# Shaping a minibinder for a secreted Hypoxylaceae protein

The target, a secreted protein from Hypoxylaceae, or possibly one domain of it: MLRLSNLKISLLGLSVSLPLAVNAADCFSTEWKFYGNVYDDAWSTRSSLCTNGANGVNCNSDNTFCAVSAGNVVATWEGSNKNDMFAQCWGALNNAINQCVYSNKPGGDYKYNGNTWTITVLAV

The starting binder, 92 residues long: MDLKDLKDKIFNEELLDFVDKRIEELESSSSSSSDEDEEKIRLLKTLKKIIEAFKGKDEDASKQIIDVIRKIMEFIAKHDKKFEEIYKKFIQ

Here is the predicted structure of the unmutated complex.
Amino acid sequence: MLRLSNLKISLLGLSVSLPLAVNAADCFSTEWKFYGNVYDDAWSTRSSLCTNGANGVNCNSDNTFCAVSAGNVVATWEGSNKNDMFAQCWGALNNAINQCVYSNKPGGDYKYNGNTWTITVLAV
Amino acid sequence: MDLKDLKDKIFNEELLDFVDKRIEELESSSSSSSDEDEEKIRLLKTLKKIIEAFKGKDEDASKQIIDVIRKIMEFIAKHDKKFEEIYKKFIQ
């Protein structure tokens, strides 16, 4: 019976998710009917922002704001320190996309530790 | 229009003043809390944040940032006739 590995992975995952115990994304209030690849575009903006922002690509010169787009989705980061941004970017946008875009909201904000990540969908 | 002309128009204070004024108009229309007006306000605020983040010290912003800004402006112009008039003035 070698199913214990699945249980151990589940237990380890619980402790990682707790830093966000009270932090839900603030989703925009309307539900929109999406067309095309909005979900794929949202994940593409997450990968682009969280990867390229580390290299200063698509960021202002003092590294307090970054913006990317893919298709009809725009993702932005605003904060005071790029190190905080990249420590938390992947998790923050995962939460905003799962909580807001997959609830068919046209986007939302995720705020943590003085940083704000925003997903914006440009669709009806 | 070349990229330099587009940058000069995007980082012009006339555009930011219009965006601010349009946000105020939509927010003060208390009887127009439609989903479309909420979306317009949100997109105008997003547009403003991006422009302000690059204005002044970063007006040589990359083509990629200019393309993000243009994409947002084009969408707003399709849904707001007052913004469409300004957009045509700057892009056409």

The site spans target strands carrying Phe65, Ala67, Val74 and Thr76, with loops on either side: Phe28, Trp32, Pro106 and Leu122 lie toward one end, Asn58 to Asp62 toward the other. The binder meets it mainly with helices 3 and 4. All structures and binding effects here are computed, and none has been measured. Each round alters the current lead, initially the starting binder.

## Helix 3 and the target's loops

What happens with E39R and A53L in helix 3, plus K57R in the following loop? They are predicted to diminish binding sharply. Binder position 39 moves from target Trp32 to Phe28, Leu53 lacks alanine's backbone hydrogen bond to target Asn60, and Arg57 trades a salt bridge with target Asp62 for a hydrogen bond to Ser61. Any of these could contribute.

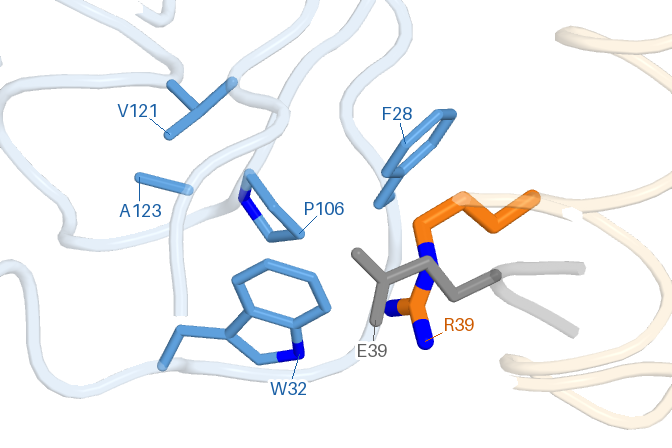
E39R near target Phe28 and Trp32, with the old side chain gray, the new one orange and target residues blue. Here and below, any dashes link polar atoms that lie close in one sampled model; a bond that most other predictions lack is treated as absent in the text.

How do D35N, I50E and A53R, all in helix 3, fare? Predicted binding falls steeply. The binder shifts, Glu50 only grazes target Phe65, which isoleucine packed against, and Arg53 finds no lasting partner. Charges probably suit this aromatic patch poorly. Asn35 also loses aspartate's contact with target Trp32.

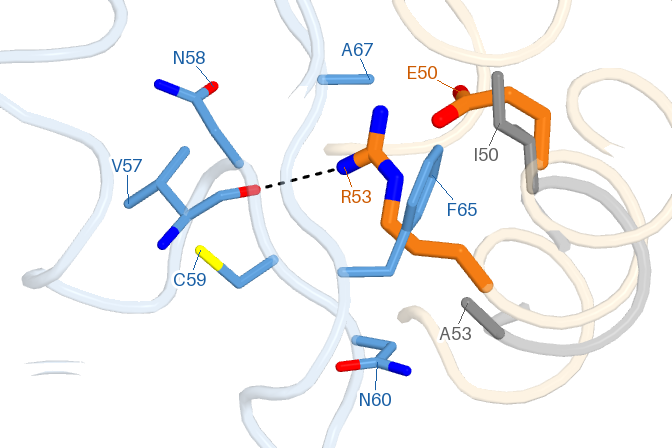
A53R and I50E near target Asn60 and Phe65, with the old binder laid onto the new pose.

What about F54Y in helix 3, with Q64E and F75W in helix 4? Binding is predicted to stay about level, so the current lead stands. Tyr54 keeps phenylalanine's packing on target Cys59 and Asn60 and adds backbone hydrogen bonds. Glu64 bonds to target Asn58, while Trp75 retains Leu122 and reaches Trp32. Losses elsewhere may offset these gains.

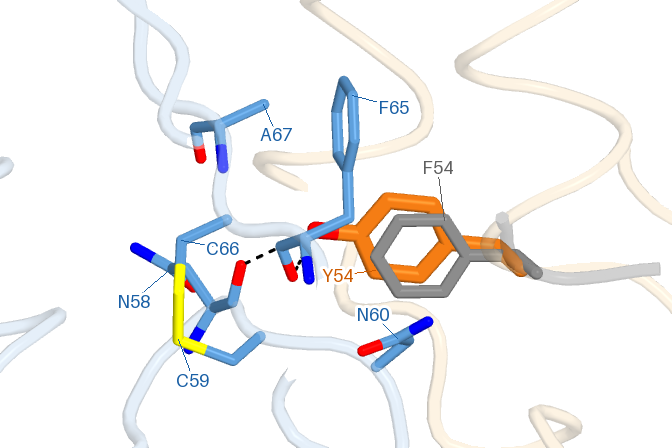
F54Y beside target Asn58, Cys59, Asn60 and Phe65.

Where do R42M in helix 3 and I72L and F75L in helix 4 take us? The set is predicted to diminish binding greatly. Met42 still touches target Phe28, but the pose moves and Leu72 loses isoleucine's hold on target Val74. Leu75 stays on target Leu122. Equally nonpolar side chains need not fit equally well.

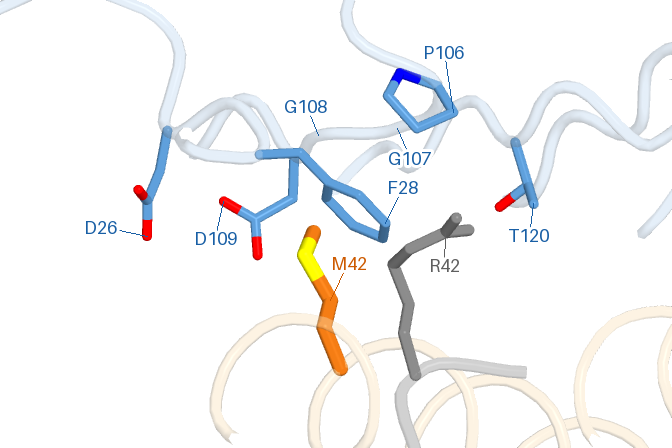
R42M near target Phe28, Gly108 and Asp109.

Suppose E39R and F75L come with I65T in helix 4? A large drop in binding is predicted. Arg39 stays on target Trp32 this time, but the smaller, polar Thr65 gives up target Ala67 and scarcely reaches Asn58. Leu75 loses target Ala123, so packing thins at both ends of helix 4.

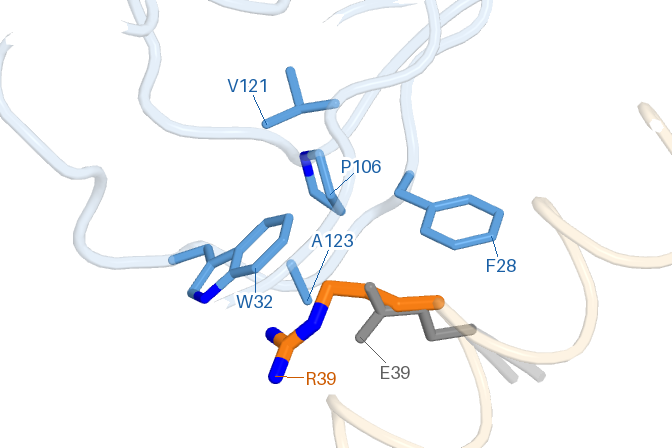
E39R near target Trp32 and Pro106.

## The patch around target Phe65

What follows from D35N, I50W and F54D in helix 3? Together they are predicted to diminish binding severely. In a shifted pose, bulky Trp50 leaves target Phe65 and Thr76 for Ala67, Val68 and Val74. Asp54 makes no stable contact where the ring once packed, and Asn35 turns to target Ser29.

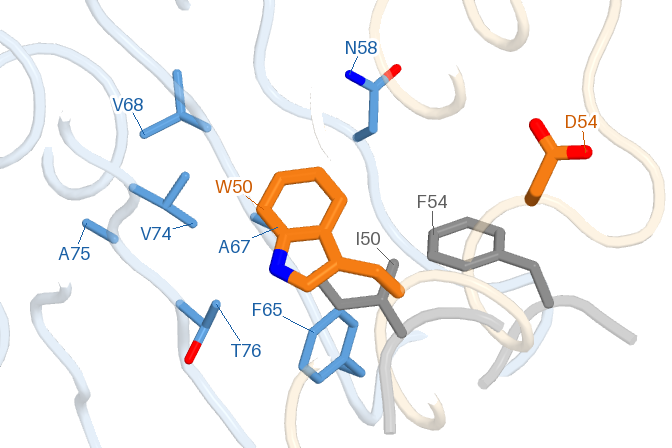
I50W and F54D, shown with target Phe65, Ala67, Val68 and Val74.

And E36M, T46V and F54L, along the same helix? Modelled binding is much weaker. The binder moves, and although Val46 gains target Thr76, neither Met36 nor Leu54 holds a contact. Leucine's detachment from target Cys59 and Asn60 suggests that position 54 needs a ring's reach as well as nonpolar character.

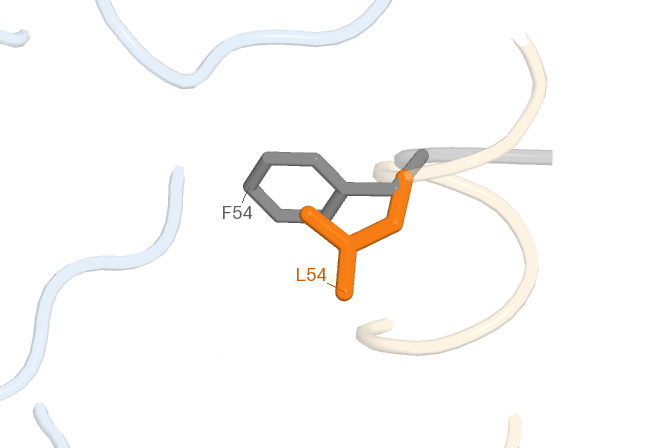
F54L with the old binder laid onto the new pose, and no target residue close enough to draw.

What do E39H, the loop change K57H and K71Q in helix 4 do? They leave predicted binding roughly unchanged. His39 spreads across target Phe28, Trp32 and Pro106, and Gln71 preserves lysine's hydrogen bonds to target Ser69 and Gly71. His57 forfeits the salt bridge to target Asp62, which therefore seems dispensable in this combination.

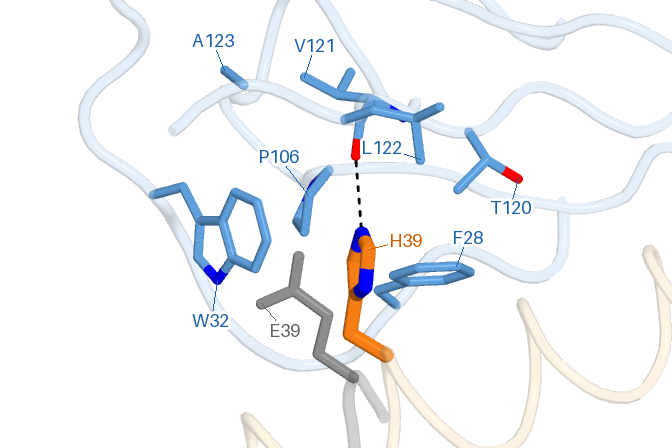
E39H among target Phe28, Trp32 and Pro106.

Now E39D and I50T, with D58F in the loop? No real difference in binding is predicted. The shorter Asp39 leaves target Trp32 to hydrogen-bond with Ser29 and Thr30. Thr50, branched like isoleucine, keeps target Phe65 but loses Thr76. Binder position 58 has no persistent contact before or after.

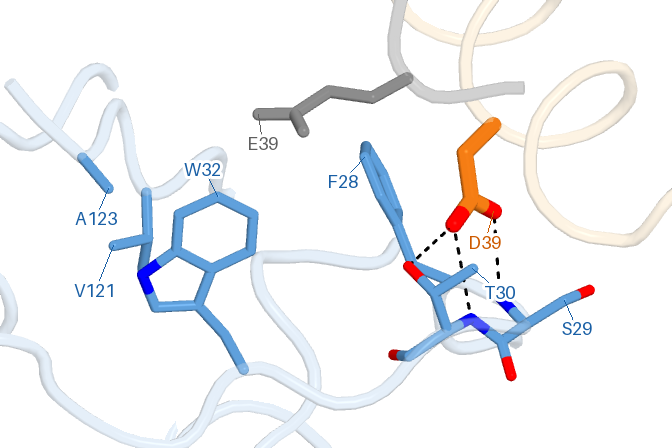
E39D beside target Phe28, Ser29 and Thr30.

## Helix 4 and the edges of the site

How does the binder take D35H, with I65Y and V68Y in helix 4? These changes are predicted to diminish binding substantially. The tyrosines hydrogen-bond to target Asn58 and Ser69, but lose the packing on Ala67 and Val74. The pose shifts, perhaps because the rings need too much room, and His35 ends up on target Ser29.

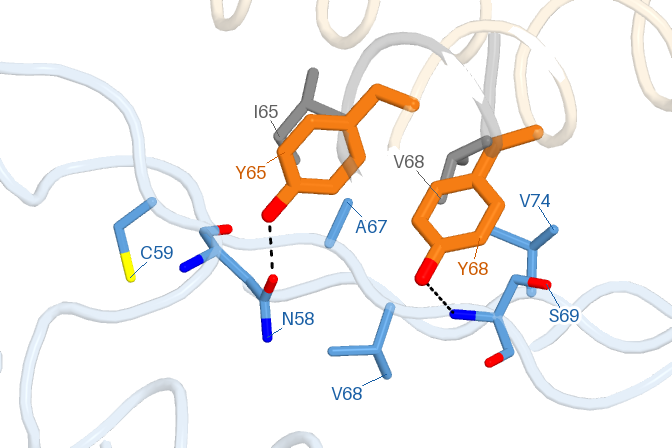
V68Y and I65Y near target Asn58, Ala67, Val68 and Ser69.

What of E38Q and F54I in helix 3, with F75Q? Predicted binding declines. Gln38 loses the hydrogen bond to target Ser29, Ile54 leaves target Cys59 and Asn60 for Phe65, and Gln75 keeps Leu122 without Ala123. The salt bridge from binder Lys49 to target Glu78 also disappears.

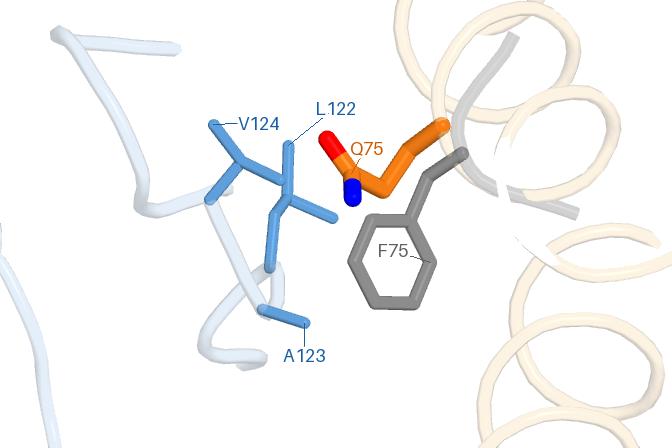
F75Q near target Leu122, Ala123 and Val124.

What comes of D35V and K71N, with I86F in helix 5? The trio is predicted to boost binding, and all three carry forward into the current lead. Val35 packs on target Thr30 and Trp32 as aspartate did, possibly benefiting from having no charge to bury. Asn71 keeps only the bond to target Ser69, and position 86 remains off the interface. The contacts alone do not explain the gain.

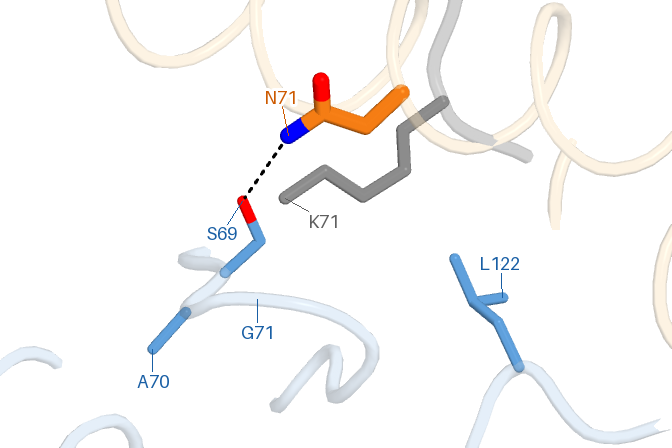
K71N near target Ser69, Gly71 and Leu122.

What if we add L43A in helix 3, F75I, and F83Y in helix 5? Binding is expected to be much the same, and these changes are not kept. Little Ala43 hardly reaches target Leu122, while Ile75 retains it but exchanges Ala123 and Val124 for Asn72. Tyr83 has no steady partner. New packing along helix 3 may compensate.

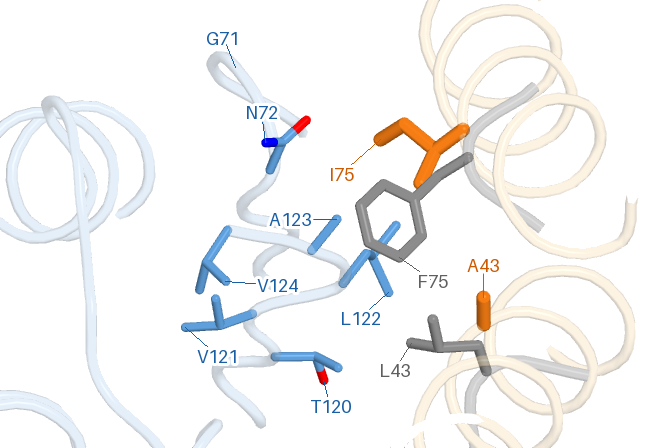
F75I and L43A around target Asn72 and Leu122.

## The aromatic patch and the target's C-terminal end

How about E36K, E39L and R42M in helix 3? This combination is predicted to boost binding and becomes the current lead. Leu39 adds target Phe28 to the Trp32 and Pro106 contacts glutamate had in the preceding lead. Met42 extends from target Phe28 to Pro106 and Gly107, while Lys36, like its predecessor, just brushes Trp32. Nonpolar chains plausibly suit these rings, though R42M's earlier showing suggests that its companions matter.

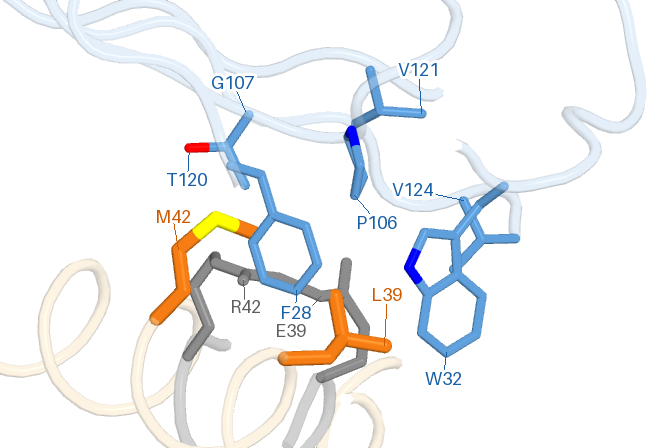
E39L and R42M against target Phe28, Trp32, Pro106 and Gly107.

What happens with the reversal K36E, plus E38M and I65L? A steep loss of binding is predicted. Glu36 stays marginal. Met38 keeps target Phe28 but loses the hydrogen bond to Ser29, and Leu65 keeps target Asn58 but loses Ala67. Threonine and tyrosine also lost Ala67, hinting that isoleucine's shape matters here.

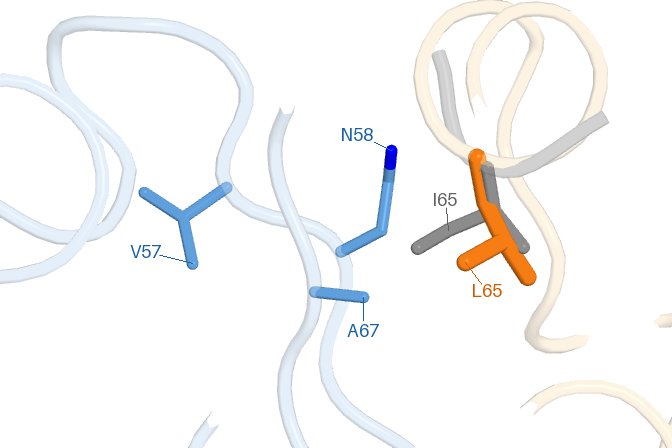
I65L near target Val57, Asn58 and Ala67.

And L39F, I50V and F75P? They are predicted to diminish binding. Phe39 keeps leucine's partners and adds target Val124, but the shorter Val50 loses target Thr76. Pro75 holds only target Leu122, and proline, lacking a backbone NH, may disturb helix 4.

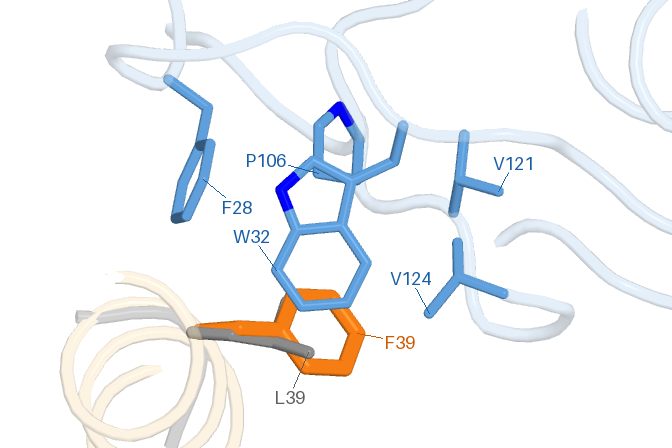
L39F among target Phe28, Trp32, Pro106 and Val124.

Where do L43R, T46V and I72L leave the binder? Its predicted binding weakens. Arg43 turns a glancing contact into a hydrogen bond with target Leu122's backbone, and Val46, like threonine, only skims target Thr120. Leu72 again lets go of target Val74, as does the binder's own Val68.

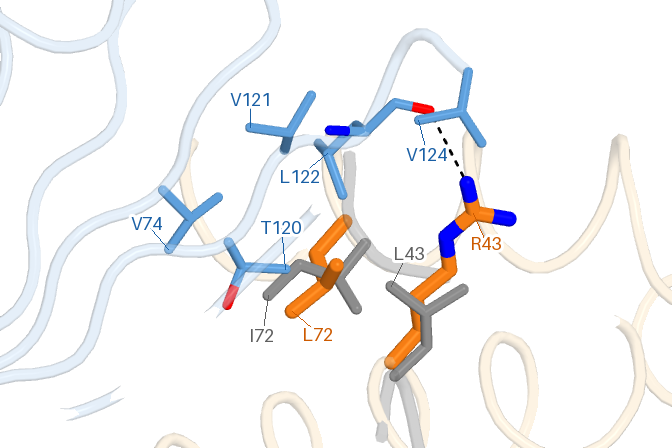
L43R and I72L near target Val74 and Leu122.

What about M42I and F75I, with S62T in the loop? They are predicted to diminish binding markedly. Ile42, shorter than methionine, keeps target Phe28 but loses Pro106 and Gly107. Thr62 drops serine's hydrogen bond to target Val57, and Ile75 retains only Leu122. Since F75I was tolerated earlier, its companions may matter more.

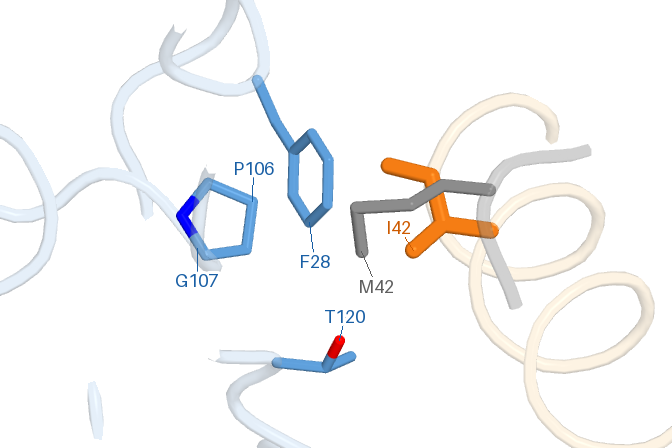
M42I near target Phe28, Pro106 and Gly107.

## What the target asks of a binder

The best design carries D35V, E36K, E39L, R42M, K71N and I86F, and is predicted to bind better than the start, with a confidently modelled interface.

Its sequence: MDLKDLKDKIFNEELLDFVDKRIEELESSSSSSSVKDELKIMLLKTLKKIIEAFKGKDEDASKQIIDVIRNIMEFIAKHDKKFEEFYKKFIQ

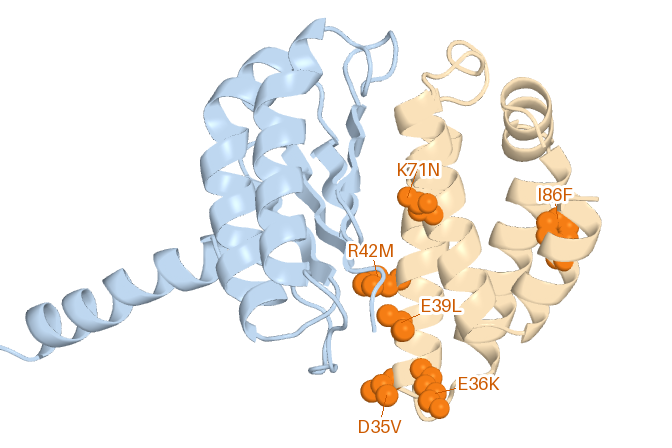
The final complex, with the target pale blue, the binder pale orange and side chains that differ from the start as orange spheres.

Because changes came in groups, each preference is an inference. The predictions favor nonpolar Val35, Leu39 and Met42 over the target's Phe28, Trp32 and Pro106 patch, with binder Glu38 bonding to target Ser29. Around target Phe65, they favor binder Ile50, a small Ala53 and an aromatic ring at 54, with Lys49 pairing with target Glu78.

On helix 4, they favor compact, branched Ile65, Val68 and Ile72 against target Ala67 and Val74. Binder Phe75 covers target Leu122 to Val124, though tryptophan and isoleucine can be tolerated there.

They disfavor arginine at binder position 39, charge or extra bulk at 50 and 53, nonaromatic residues at 54, and leucine in place of isoleucine at 65 or 72. New hydrogen bonds are not predicted to rescue designs that lose this central packing.